# Mutations in a minibinder against a SpoIIAA-like protein

The target was a SpoIIAA-like protein from Alteromonadaceae.

Target sequence: MVRRFSMHGSLSVAVEGRVLVLSGSGPWNSESLQLTDVSIMQQVQALYGSPWGVLGLFSGEAVYVPEAIQKLQKQVSHELKLGRVATAVVLKNVEAPRLSKYQFELIYGSEGHNVAFFEDETAARHWLQTELAAAQSDSRFQA

Starting binder sequence: SEETERGKARIRRPFERQADLFLRQARAQGPAAGVSDDEVELGRRILERQFERYLRAYAEAMAQQ

The two are predicted to dock like this:
């Protein structure tokens, strides 16, 4: 099918347990953040209110276009209130890996959000599970 | 068409402004994260390639009405 109008690279979204998994090669814009699959939207909403994490699996031109930065910062800030407790980013075969890391720290690291970077997906997943387990003792989630 | 070229210009101006701001910040603040001038230039090329792809998609969409 011919794409009529596209402003972004591809971004795949899945929910695996308490982890929102994002993967793609970028570059991404603010439209890349919008979920259009109702089933995925419902799964993401089901994460809200208890500890959950994000795993980013990124390669290639892994940056967001600058117009998306402020929107992403607002989205992350909101998600912190909904139980997002940790973000693991895996950068593998990225053209400008330190620039991507700088940008992701700029977007995700505001307000003291717990973000970490990895080259190995297994290490990233293990770290996330550790952070999720620790968050279960957090009084914000122990109603 | 004239409408398409006006649309491209409307989109280009803020993109260039925002890209320049981000890249200047990365050059100034990025050494703490190890961002070199070479990586800033790679970032500029990545963003320009993305924008040129966007303009082509925009023009195709405008042609289809």

All structures and binding outcomes were predicted from modelled complexes, and none was measured.

## L47W + Q50R + Y54V

The first variant changed three residues in the binder's second helix. L47 had touched target V65 and P66, Q50 target P27 and V65, and Y54 target M7. The modelled interface deteriorated sharply, and the starting sequence remained the working design. Those contacts all survived, and W47 added a hydrogen bond to the backbone of target Y64, so the contacts did not explain the loss.

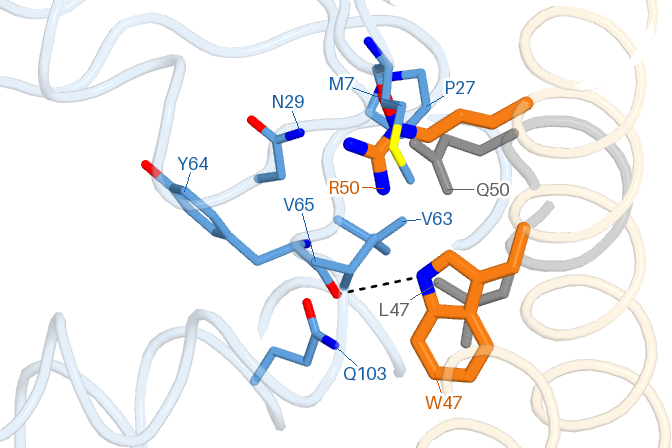
L47W and Q50R near target M7, P27, Y64, V65 and P66, with old side chains gray, new ones orange and target residues blue. Here and below, any dashes link polar atoms that lie close in one sampled model; some don't hold up in repeat predictions, and the text doesn't count them.

## F22Y

F22Y added a hydroxyl to a first-helix ring nestled among target P66, I69, L99, Y102, Q103 and L106. A large predicted loss followed, and the binder could not be placed reliably. This mostly nonpolar pocket probably offered a buried hydroxyl no suitable partner.

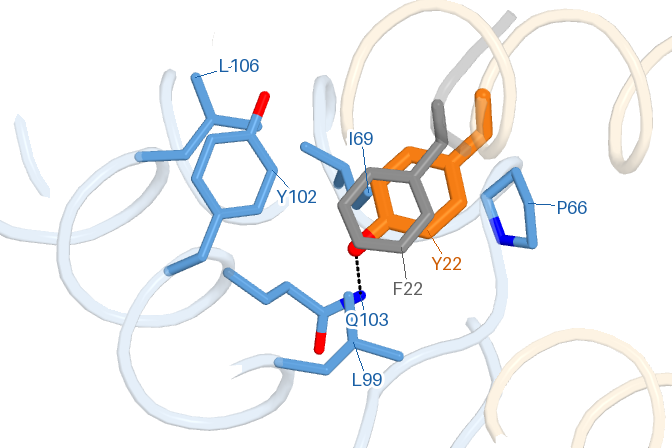
F22Y among target P66, I69, L99, Y102, Q103 and L106.

## E39W

Tryptophan replaced second-helix E39, which had rested against target A96 and R98 and hydrogen-bonded to the backbone of R98 and L99. The variant was far inferior by the score, and its binding geometry was uncertain. A carboxylate can accept hydrogen bonds from exposed amides at the start of a target helix, a role tryptophan presumably could not fill.

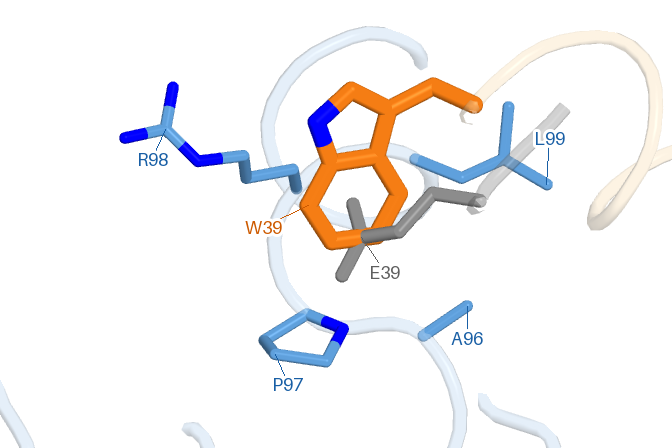
E39W beside target A96, P97, R98 and L99.

## Q50V

Binder Q50, in contact with target P27 and V65, became valine. The mutation was expected to reduce affinity. V50 reached only P27, and despite new packing from the first helix, binder E39 lost its hydrogen bond to target L99. A branched side chain may have disturbed the seating of the second helix.

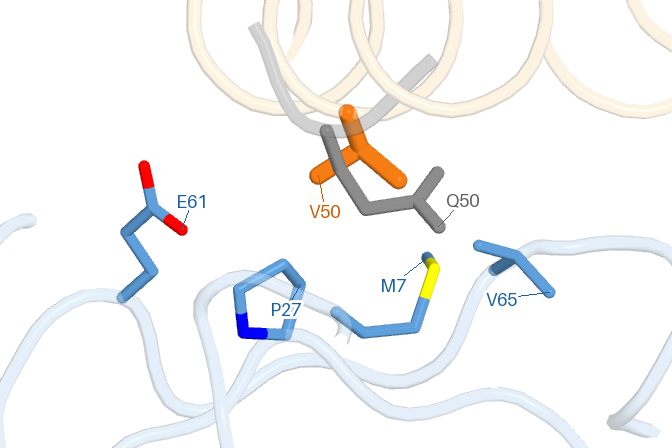
Q50V near target M7, P27, E61 and V65.

## E60A

E60A removed a charge late in the second helix, where the glutamate had made no lasting target contact. The modelled interface was essentially unchanged, and the mutation was not kept. Alanine formed no stable contact either, suggesting that the position contributed little.

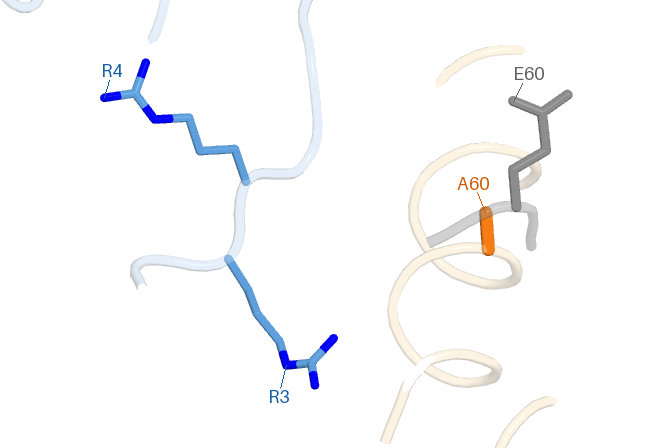
E60A with target R3 and R4.

## E41R

E41R reversed the charge of another second-helix residue without a persistent target partner. By the score, the variant was level with the working design, which kept E41. The arginine did not engage the target, and small packing changes at binder L42 and L47 apparently mattered little overall.

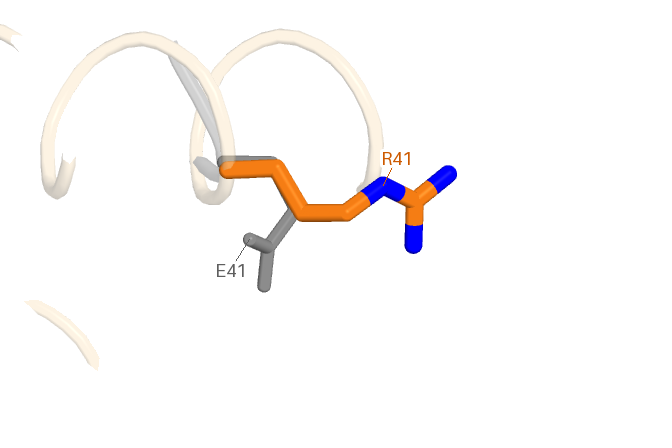
E41R, with no target residue near enough to be drawn.

## L47R

Arginine took the place of binder L47, which had lain against target V65 and P66. The predicted loss was large, and no dependable arrangement of the complex emerged. Burying a long, charged side chain against this nonpolar patch was probably costly.

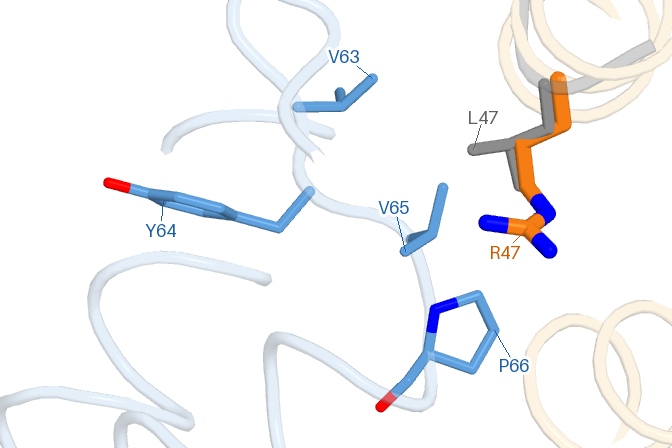
L47R facing target V63, Y64, V65 and P66.

## I46P

Proline was introduced at I46, a second-helix residue touching target P27, E61 and E95. This was expected to reduce affinity greatly, and the model left the binder's position unresolved. Lacking an amide hydrogen, proline may have distorted the helix as well as removing the isoleucine's packing.

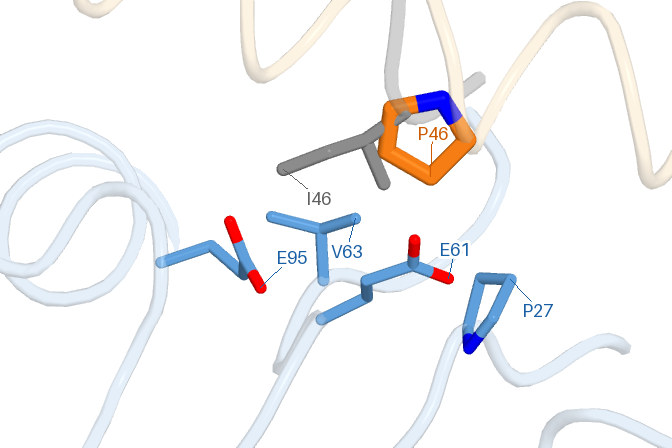
I46P near target P27, E61, V63 and E95.

## L47N

L47N exchanged the binder leucine on target V65 and P66 for a polar residue of similar size. The variant proved far inferior by the score and gave no trustworthy complex. Together with L47R, it suggested that this site needed nonpolar character as well as a suitable size.

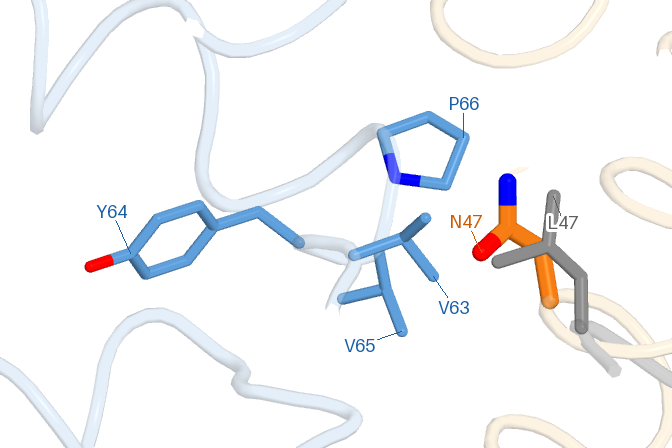
L47N beside target V63, Y64, V65 and P66.

## Q50G

Q50G removed the binder side chain that had met target P27 and V65. The modelled interface improved, and the variant became the working design. G50 only grazed target M7 and P27, but binder F15 now reached target V65, and binder I46 reached target V63. Although glycine usually destabilizes helices, the space it freed may have let its neighbours settle against the target, as valine had not done to net advantage.

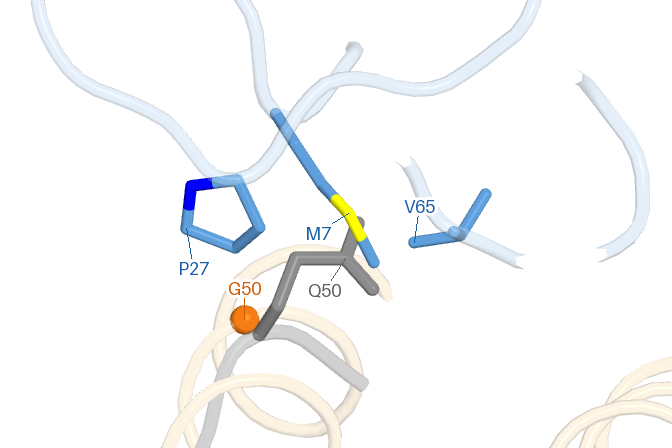
Q50G with target M7, P27 and V65.

## E39L

Leucine replaced binder E39, the glutamate that had hydrogen-bonded to the target backbone around R98. The result was a predicted loss. L39 still leaned on target R98 but made no hydrogen bond, and binder F22 lost contact with target Y102 and Q103. As with E39W, hydrophobic bulk seemed a poor substitute for the carboxylate.

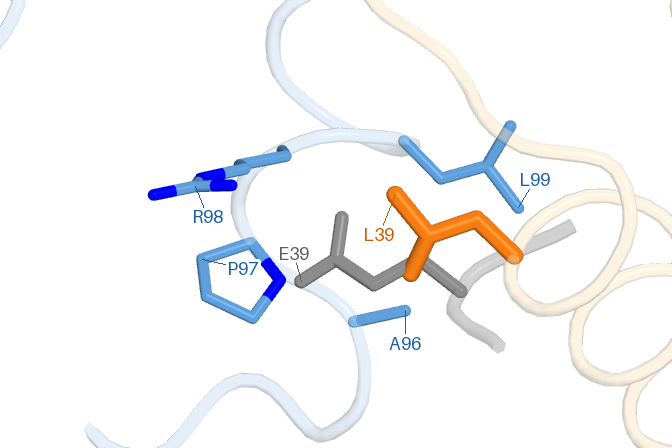
E39L next to target A96, P97, R98 and L99.

## F22M + R49H + R53W

This variant altered binder F22, seated among target P66, I69, L99, Y102 and Q103, and two second-helix arginines. R49 had formed salt bridges with target E61 and E95, and R53 with E61. The combination was expected to reduce affinity substantially. M22 touched only target I69, H49 hydrogen-bonded to target E61, and W53 lay against target H8. An underfilled pocket and missing salt bridges were both plausible causes, but could not be separated.

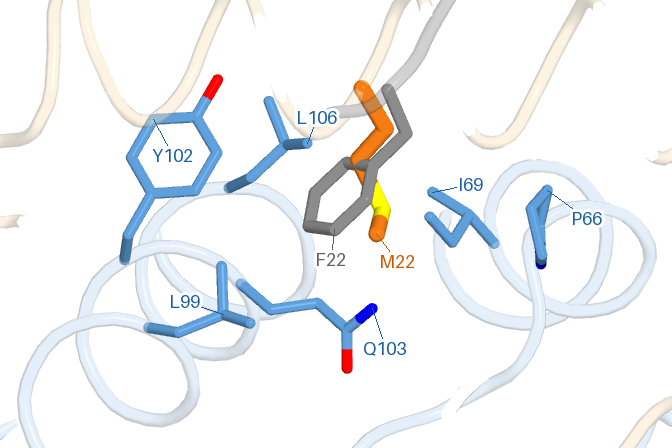
F22M among target P66, I69, L99, Y102, Q103 and L106.

## P14E + G50Y + Y54I

These mutations spanned both binder helices. P14, in the first, had lacked a steady partner, while G50 had brushed target M7 and P27, and Y54 had rested on target F5 and M7. The variant was superior by the score, and all three mutations entered the working design. Y50 contacted target H8, P27, N29 and V65, with a hydrogen bond to N29. I54 only skimmed target M7 and N29, and E14 sat near the similarly charged target E67. The tyrosine's contacts or the removal of a helix-straining proline might have helped, but this variant alone could not assign the credit.

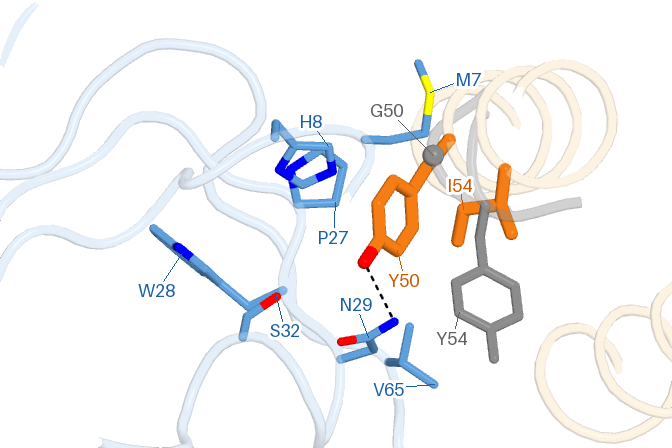
G50Y and Y54I near target M7, H8, P27, N29 and V65.

## G34D + L47H + R53E

Here the mutations fell on binder G34, a loop residue lightly touching target R98, on L47, which met target V63 and V65, and on R53, which paired with target E61. The modelled interface deteriorated severely. The binder shifted, with D34 making a backbone hydrogen bond to target R98, H47 touching target P66 and E53 touching target H8. Polarity at position 47 and the lost salt bridge may have outweighed the new bond, though neither was isolated.

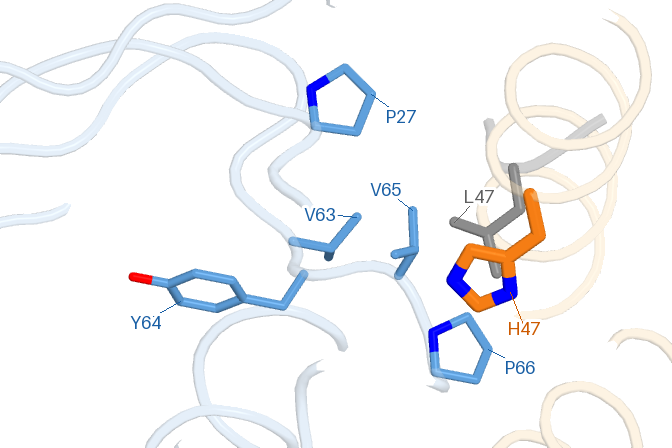
L47H with target P27, V63, Y64, V65 and P66.

## Y50G

Y50G removed the binder tyrosine that had contacted target H8, P27, N29 and V65 and hydrogen-bonded to N29. It brought a predicted gain and was carried into the working design. Glycine again made only glancing contact with target M7 and P27, while binder V35, I46 and L47 gained packing against target R98, P27 and M7, respectively. The fit of the surrounding residues apparently mattered more than the tyrosine's own contacts. The earlier gain therefore probably came from P14E, Y54I or both.

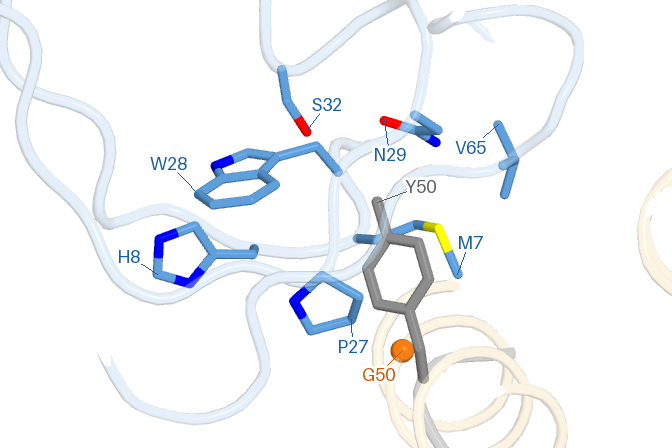
Y50G near target M7, H8, P27, N29 and V65.

## R49Q

R49Q neutralized the binder arginine that had lain against target E61 and formed salt bridges with both E61 and E95. The variant was far inferior by the score and was not retained. Q49 scarcely reached E61, and the binder moved, rearranging its first-helix contacts. The positive charge probably anchored the second helix to this acidic patch.

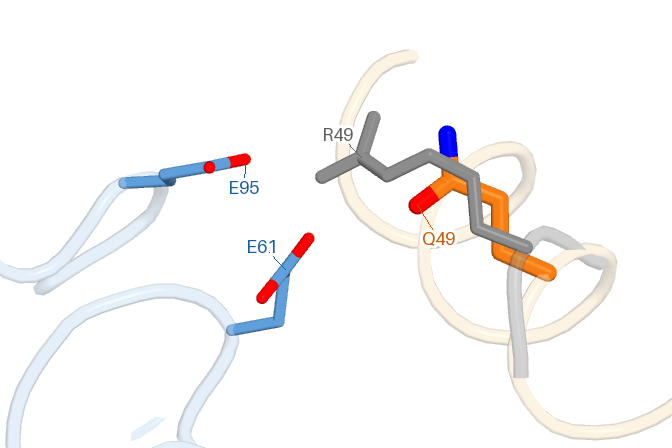
R49Q beside target E61 and E95.

## The final design: P14E + Q50G + Y54I

The best design overall was the one produced by Y50G. It was far superior to the starting binder by the score, and its interface was modelled with confidence.

Final binder sequence: SEETERGKARIRREFERQADLFLRQARAQGPAAGVSDDEVELGRRILERGFERILRAYAEAMAQQ

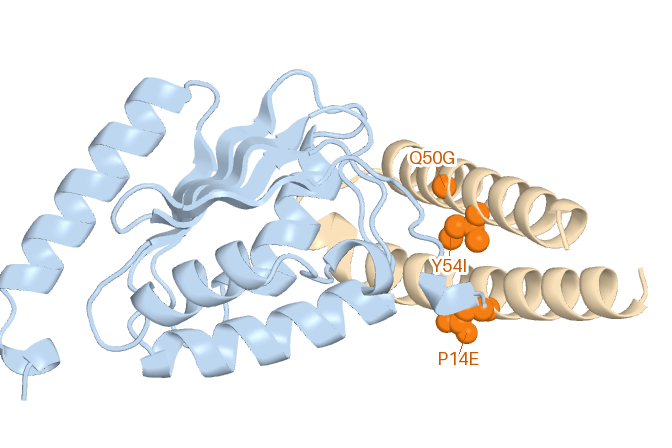
The final complex, with the target pale blue, the binder pale orange and the changes P14E, Q50G and Y54I as orange spheres.

## What the predictions favored

The predictions favored nonpolar side chains at the centre of the interface: phenylalanine at binder position 22 against target P66 and L99, isoleucine at 46 against target P27 and V63, and leucine at 47 against target M7, V63 and V65. Charged residues flanked them, with glutamate at 39 accepting a backbone hydrogen bond from target R98 and arginine at 49 pairing with target E61 and E95. Binder R53 also bridged to E61, though it was never changed alone.

At position 50, glycine outperformed glutamine, valine and tyrosine, seemingly by leaving room for its neighbours. Binder E14 and I54 were favored as a pair, with I54 finally resting on target F5, S6 and M7, whereas the mutations at 41 and 60 made little difference. The predictions argued against a hydroxyl at 22, hydrophobic replacements at 39, proline at 46, polar or charged residues at 47, and loss of the positive charge at 49.